# Reshaping a nanobody against ClpS

The target was the gammaproteobacterial ATP-dependent Clp protease adapter protein ClpS: MSKDKSWLDFDHLAEDDLREALKPPSMYKVILMNDDYTPMEFVIDVLQKFFSYDVERATQLMLTVHYQGKAICGVFTAEVAETKVALVNKYARENDHPLLCTLEKA

The starting binder was a 117-residue nanobody: QLQLVESGGGLVQAGGSMRLSCAASGFTGEYVMGWHRQAPGKQRELVAKIFRGGTIYDDSVKGRFTISRDNTKNTVYLQMNSLKVEDTAVYYCAAESVKGWGGPTYWGQGTQVTVSS

The predicted pose of the binder on its target:
């Protein structure tokens, strides 16, 4: 008697899990923040190296970061966004720059 | 020594067009070139910047103003279309060196743009 009801509850949980698995993944913005120390050329390098922008687009985004405070570098799934943020911040620190890359839910 | 000389300002009716020029000399490297403006009683604000073909604009001028650069004449232009009374300001040419982080911004003397209704 109770096992049959437990099985029915299990089926409802399984359907809810399946429906959850079929939802589109949450997307995250990867953002570069301006600071008063990171050189403009380094920001261009980061944008080309980690986000595959050509020089014109990387330069436009660099100008946005420097003169307007921050820029969205791309929108990705959580795992890709976290990886991009970690790689950019590591690269900046290895080159002795305070450049900060962050993420926020899109 | 880097020098910036603006020209092209004046009086224009709302809805009109005007082109500002900034002749530059004495470059010792690469510079981000641009325009700022200062309206009466307001702080100087960014209008547009250009570097290596990349551009940015303040939201209030997007679609109306176009910055361009003629490297053969070392001249930067600001084409201003569909002018509004709120575009009235002194417009300054600016250059910022990309080689030295935190280096000085060089300014022109400014040129008055007055948009009448």
């Amino acid at each position: 008697m109770s096992k049959d009801k437990s099985w029915l509850d299990f089926d409802h949980l399984a359907e809810d899990d399946l429906r959850e698995a079929l939802k589109p993944p949450s997307m995250y913005k990867v953002i570069l923040m301006n600071d008063d120390y990171t050189p403009m050329e380094f920001v261009i390098d980061v944008l080309q190296k980690f986000f595959s922008y050509d020089v014109e687009r990387a330069t436009q985004l660099m100008l946005t970061v420097h003169y307007q405070g921050k820029a969205i570098c791309g929108v990705f799934t959580a795992e890709v966004a976290e990886t991009k943020v970690a790689l950019v911040n590591k690269y900046a620190r290895e080159n002795d720059h305070p450049l900060l890359c962050t993420l926020e839910k899109a | 020594q880097l020098q910036l000389v603006e020209s092209g300002g004046g009086l224009v009716q709302a809805g009109g067009s005007m082109r500002l020029s900034c002749a530059a000399s004495g470059f010792t490297g690469e510079y981000v070139m641009g325009w700022h403006r200062q309206a009466p009683g307001k702080q100087r604000e960014l209008v547009a910047k250009i570097f290596r073909g990349g551009t940015i604009y303040d939201d209030s001028v997007k679609g109306r103003f176009t910055i361009s650069r003629d490297n053969t004449k070392n001249t930067v232009y600001l084409q201003m279309n569909s002018l509004k009374v709120e575009d009235t300001a002194v417009y300054y040419c600016a250059a910022e060196s990309v080689k030295g982080w935190g280096g000085p911004t060089y300014w022109g003397q400014g040129t008055q743009v007055t948009v009448s209704s």

Numbering runs sequentially along each chain, without an antibody scheme. All structures and binding effects were computed rather than measured, and may be mistaken.

The site on ClpS comprised a loop from N34 to P39, a helical stretch from M40 to I44, and another helix from T59 to Q68. The nanobody's CDR3 lay against the loop, while residues from CDR1, CDR2, CDR3 and the framework met the helices. Each step made replacements in the template, meaning the best design so far, and was judged against it.

## Step 1: E30K and V32W

I'd call E30K with V32W a heavy loser for predicted binding. In CDR1, E30 had sat near the target's like-charged E41, and V32 had nestled against target M40, L63 and Y67. The variant could not be placed reliably. Tryptophan may have crowded that patch, but this step did not separate the replacements.

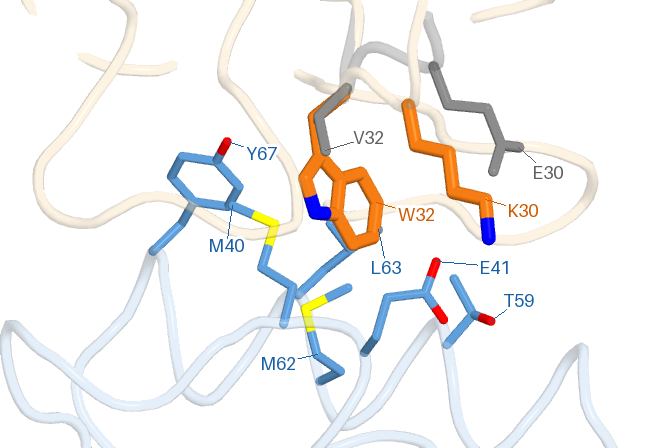
V32W and E30K laid onto the earlier pose, with old side chains gray, new ones orange, and target residues including M40, E41, L63 and Y67 blue. Here and below, any dashes link polar atoms that lie close in one sampled model; the text goes by what most predictions agree on, which may be fewer bonds.

## Step 2: K49N and E96T

Were the binder to take on K49N and E96T, the predicted result would be a loss of binding. K49 in CDR2 and E96 in CDR3 had both leaned on target Y67, and E96 had hydrogen-bonded to target H66 and Y67. Shorter side chains might not reach them, though no dependable pose emerged to check this.

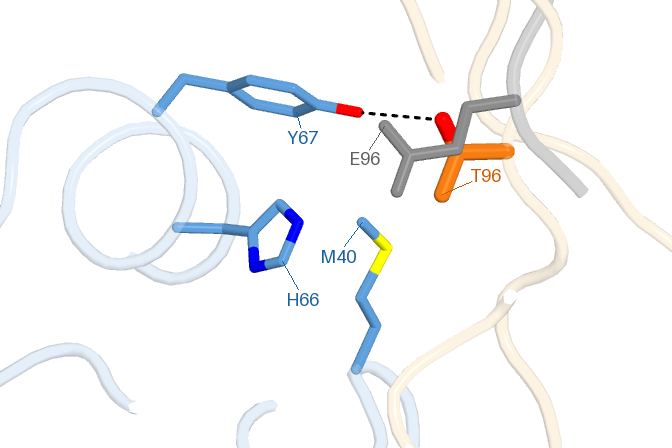
E96T beside target M40, H66 and Y67.

## Step 3: E96S

As far as modelled binding went, E96S alone was severely detrimental. The binder's position became uncertain. Serine is uncharged and much shorter than glutamate, so the starting interface probably relied on E96 reaching target H66 and Y67.

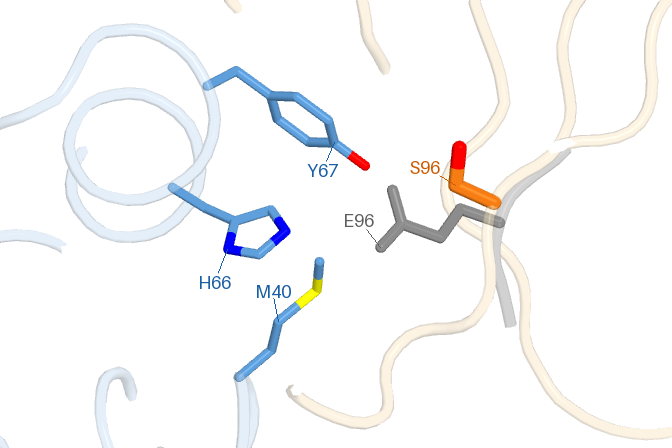
E96S with target M40, H66 and Y67.

## Step 4: E30R

One would expect the E30R variant to bind more weakly than the template. Putting a positive charge near target E41 should in principle turn repulsion into attraction, yet no reliable complex resulted. The contacts did not explain the loss.

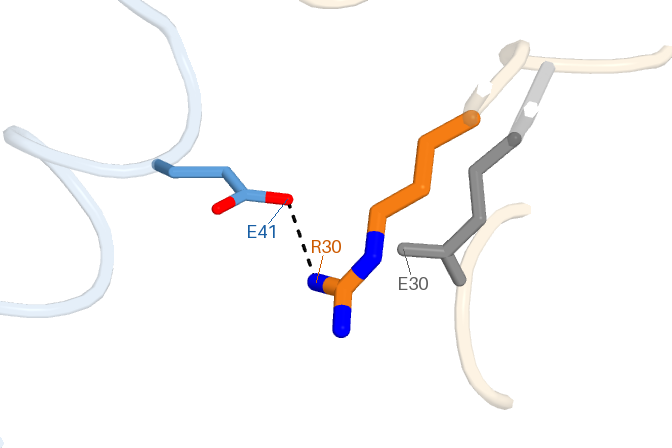
E30R near target E41.

## Step 5: F51Y and R52W

I'd call F51Y with R52W a predicted loser by a wide margin. In CDR2, F51 had rested against target T59, M62 and L63, and R52 had formed a salt bridge with target E41. The variant lacked a trustworthy pose. A hydroxyl in a largely nonpolar contact, the lost charge or tryptophan's bulk could each have contributed.

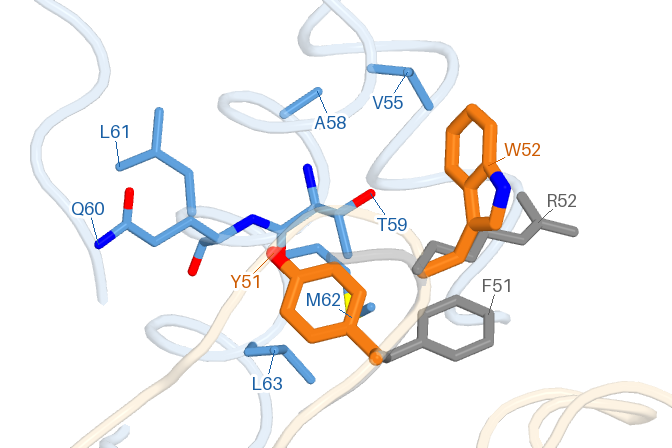
F51Y and R52W laid onto the earlier pose, near target T59, M62 and L63.

## Step 6: F51S and W101Y

With F51S and W101Y, the computed result was a large loss of binding. Serine removed the ring that had met the target helix, while tyrosine replaced a CDR3 tryptophan that had covered target D36 through P39 and hydrogen-bonded to that loop's backbone. Either change may have left the binder without a settled placement.

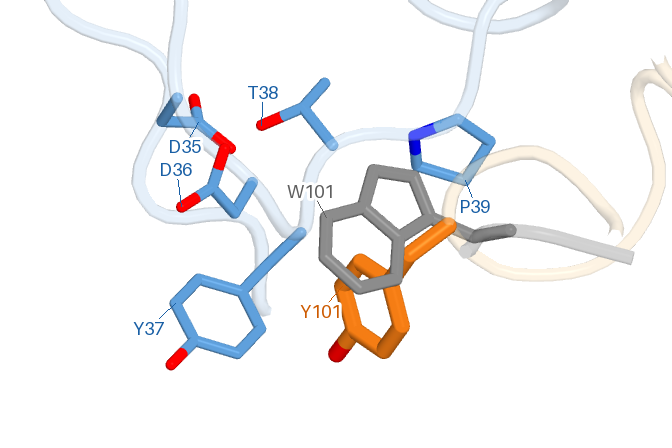
W101Y laid onto the earlier pose, along target D35 to P39.

## Step 7: V32E

For predicted binding, V32E was strongly detrimental. No convincing complex remained. Valine had occupied the hydrophobic patch of target M40, L63 and Y67, where a carboxylate would probably have to shed water without finding a compensating charge.

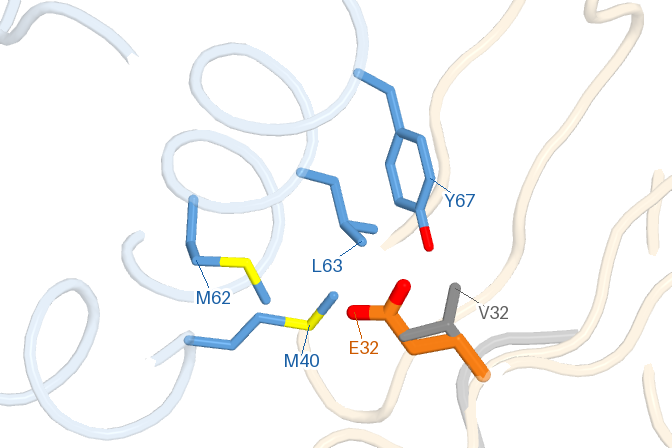
V32E laid onto the earlier pose, among target M40, M62, L63 and Y67.

## Step 8: V98T and W101M

One would expect the variant with V98T and W101M to bind more tightly, and it became the template. T98 kept valine's contact with target M40 and added a hydrogen bond between their backbones. Where W101 had lain along the target loop, M101 reached target M40, V43, V65 and H66, with its backbone hydrogen-bonding to target D36, T38 and H66.

The binder's G102 also gained a backbone bond to target D36, and its E96 settled against target H66. Flexible methionine plausibly fitted a hydrophobic recess and let CDR3 sit closer, although neither replacement was tested alone.

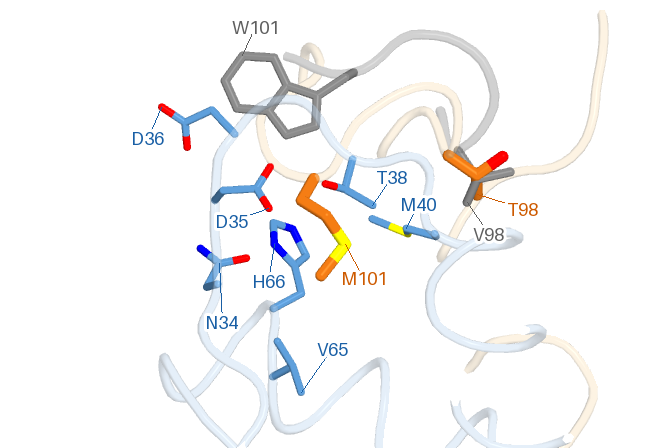
W101M and V98T, with the old binder laid onto the new pose, near target D36, T38, M40, V65 and H66.

## Step 9: E96S

As far as predicted binding went, E96S was now neutral, and the template kept E96. Serine gave up the hydrogen bonds to target H66 and Y67 and only grazed the latter, which also lost contact with binder V32. Since this replacement had been so damaging in step 3, the remodelled CDR3 may have taken over some of the anchoring.

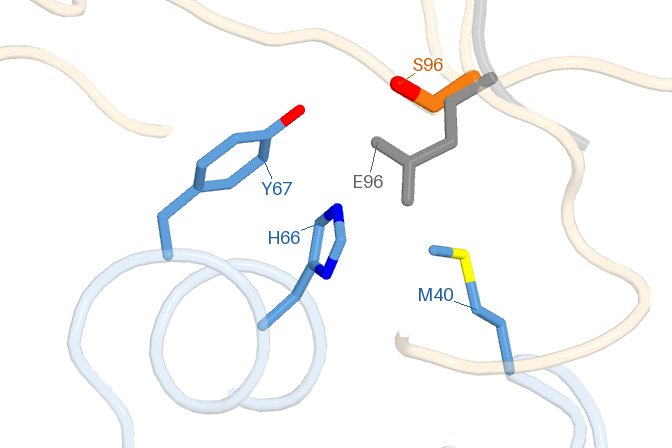
E96S facing target M40, H66 and Y67.

## Step 10: G100Y

One would expect the G100Y variant to bind about as tightly as the template, which stayed unchanged. This CDR3 glycine had only skimmed target D36 through M40. Tyrosine lay against target Y37, but binder M101 lost its backbone bond to target D36, perhaps cancelling the gain.

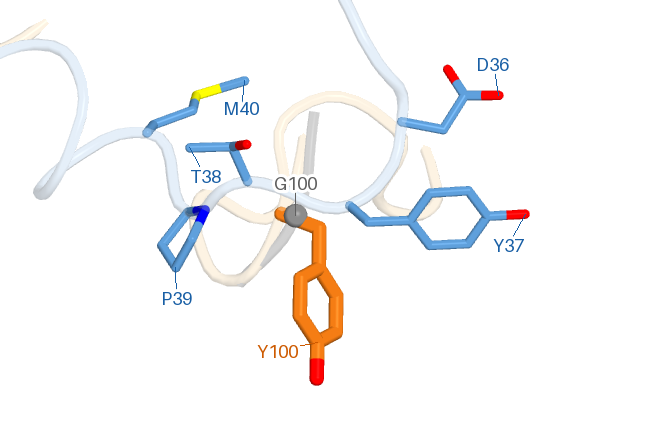
G100Y alongside target D36 to M40.

## Step 11: T28S and M101F

I'd call T28S with M101F a loser for computed binding. Position 28 in CDR1 made no lasting target contact with either residue. F101 touched target D35, M40 and H66 but lacked methionine's backbone bonds and its reach to target V43 and V65. Binder G102 also lost its bond to target D36. A poorly fitting rigid ring seemed the likelier cause, though it was not isolated.

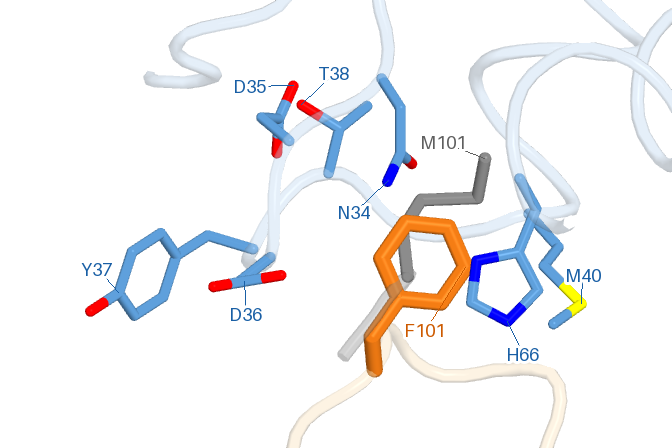
M101F near target D35, D36, M40 and H66.

## Step 12: G100R

Were the binder to take on G100R, the predicted result would be improved binding, so it entered the template. Arginine lay against target D36 and Y37, which glycine had scarcely met. As with tyrosine, binder M101 lost its backbone bond to target D36. Arginine may have done better because it brought a positive, hydrogen-bonding group to an acidic loop.

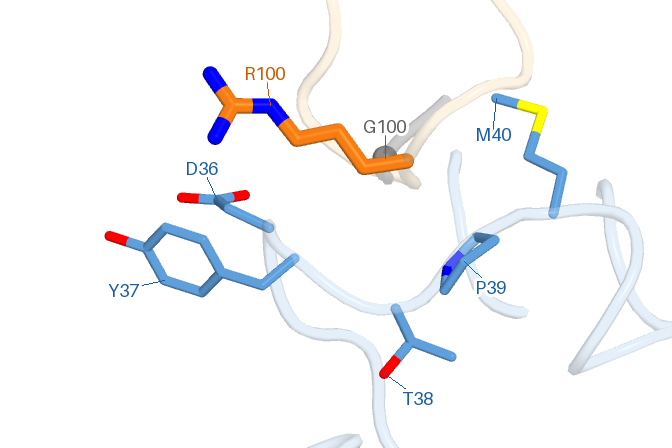
G100R beside target D36 to M40.

## Step 13: R52H

In terms of modelled binding, R52H was neutral and was not kept. Histidine gave up the salt bridge to target E41, merely brushing that residue and target T59, while binder F51 lost contact with target M62. The salt bridge apparently contributed little, as is common when water competes for the charges.

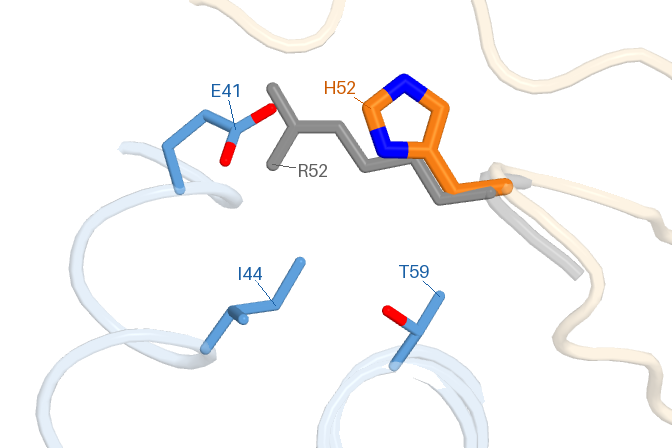
R52H with target E41, I44 and T59.

## Step 14: M101N

One would expect the M101N variant to bind more weakly than the template. Methionine had sat among target T38, M40, V43, M62, V65 and H66, whereas asparagine made only glancing contact with target D36 and Y37. Binder G102 lost its backbone bond as well. A short polar amide was presumably ill suited to the hydrophobic recess.

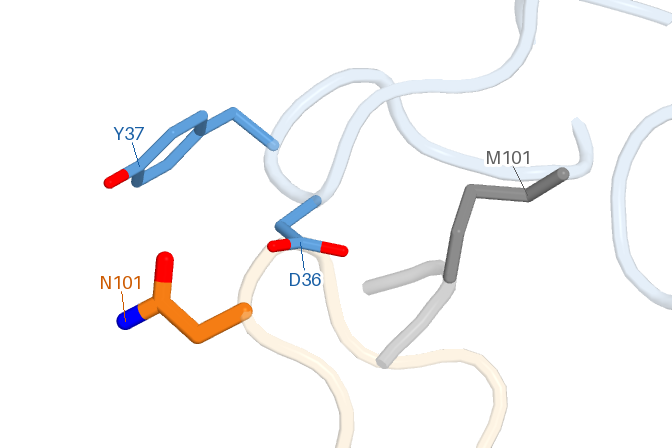
M101N, with the old binder laid onto the new pose, near target D36 and Y37.

## Step 15: E30F and E96R

I'd call E30F with E96R a major loser in the predictions. Phenylalanine removed the negative charge near target E41, and arginine put a longer, oppositely charged group where E96 had hydrogen-bonded to target H66 and Y67. With no credible pose and both replacements made together, the cause remained open.

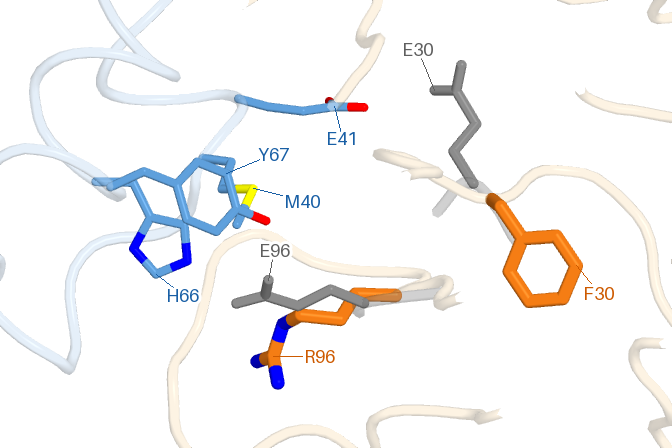
E96R and E30F laid onto the earlier pose, with target M40, E41, H66 and Y67.

## Step 16: R52N and G102L

With R52N and G102L, the expected result was a loss of binding. N52 lost the salt bridge to target E41 and hardly reached target V55 and T59. L102 kept the backbone bond to target D36 and added contact there. Elsewhere, binder F51, E96 and M101 lost touch with target M62, M40 and V43, respectively, suggesting a wider loosening that either replacement could have caused.

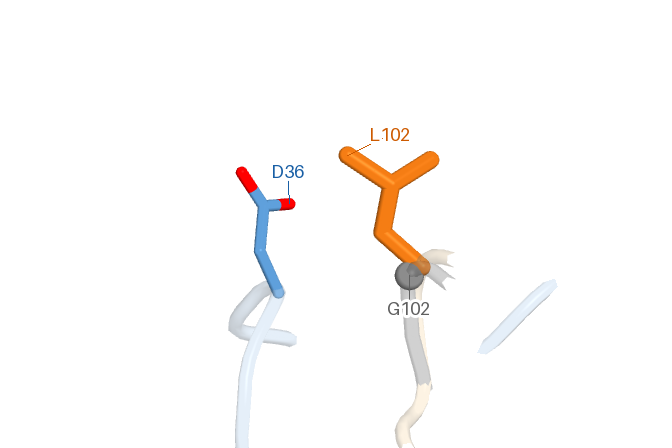
G102L next to target D36.

## Step 17: G54A

As far as predicted binding went, G54A was beneficial, and it joined the template. This CDR2 glycine had only skirted the target helix, but alanine rested on its T59 and Q60. The backbone of binder T55 gained a hydrogen bond to target Q60, and binder I56 met target Q68.

In exchange, binder V32, F51 and R52 lost packing against target L63, I44 and E41, respectively. The added methyl group may have filled a small gap and steadied CDR2.

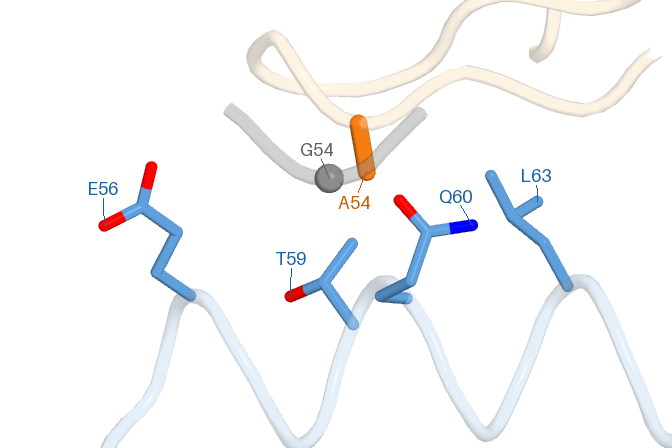
G54A against target E56, T59, Q60 and L63.

## Step 18: E96N and G103Y

One would expect the variant with E96N and G103Y to bind less tightly. N96 still hydrogen-bonded to target Y67 but no longer held target H66, and Y103 in CDR3, like glycine, only grazed target D36. Contacts shifted elsewhere: binder V32 and I56 gained target L63, binder L46 lost target Y67, and binder M101 traded target M40 for N34. A less well seated CDR3 was a possible explanation.

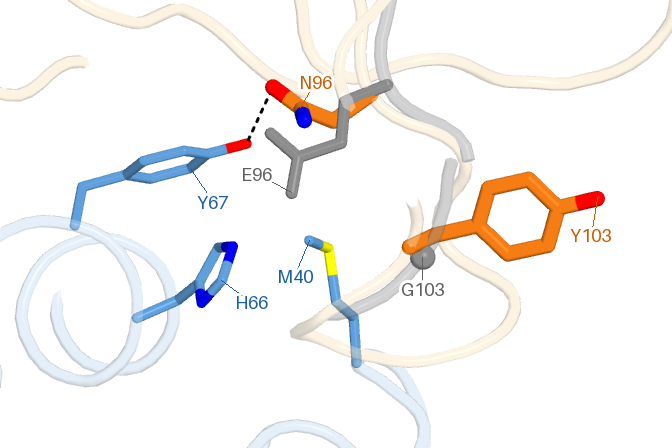
E96N and G103Y with target M40, H66 and Y67.

## Step 19: V32W

I'd call V32W alone a severe loser for predicted binding. Valine had fitted against target M40 and Y67, and with tryptophan the binder could not be positioned reliably. Together with V32E, this suggested a snug, nonpolar space that tolerated neither bulk nor negative charge.

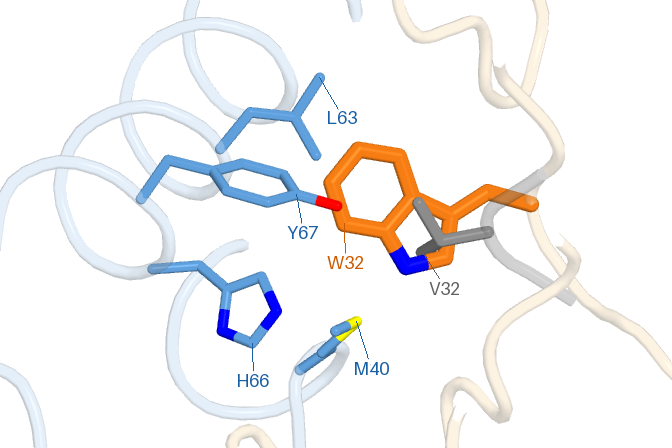
V32W laid onto the earlier pose, among target M40, L63, H66 and Y67.

## The resulting design

The best design overall carried G54A, V98T, G100R and W101M: QLQLVESGGGLVQAGGSMRLSCAASGFTGEYVMGWHRQAPGKQRELVAKIFRGATIYDDSVKGRFTISRDNTKNTVYLQMNSLKVEDTAVYYCAAESTKRMGGPTYWGQGTQVTVSS

It was predicted to bind far better than the starting nanobody, and its interface was modelled with confidence.

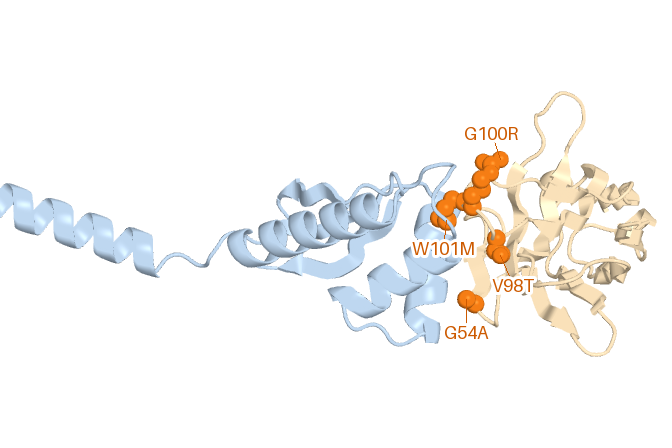
The whole final complex, with the target pale blue, the binder pale orange and the side chains that differ from the start as orange spheres.

## What ClpS wants from a binder

The predictions favored a CDR3 that combined backbone hydrogen bonds to target D36, T38 and M40 with a flexible hydrophobic side chain at binder position 101. Methionine there reached target M40, V43, M62, V65 and H66, while variants carrying asparagine or phenylalanine fared worse. Threonine at binder position 98 accompanied that gain, and arginine at 100 suited the acidic loop better than glycine or tyrosine.

Along the helices, the favored binder had small nonpolar V32 against target M40 and Y67, A54 against target T59 and Q60, and F51 against target T59, M62 and L63, although F51 was only ever replaced alongside another residue. Binder E96 bonded to target H66 and Y67 and remained the safest choice, even though serine was tolerated once CDR3 had changed. The salt bridge from binder R52 appeared dispensable.

The predictions argued against bulk or negative charge at binder position 32, a short polar residue at 101, and reversing the charge at 30 merely because the target's E41 lay nearby.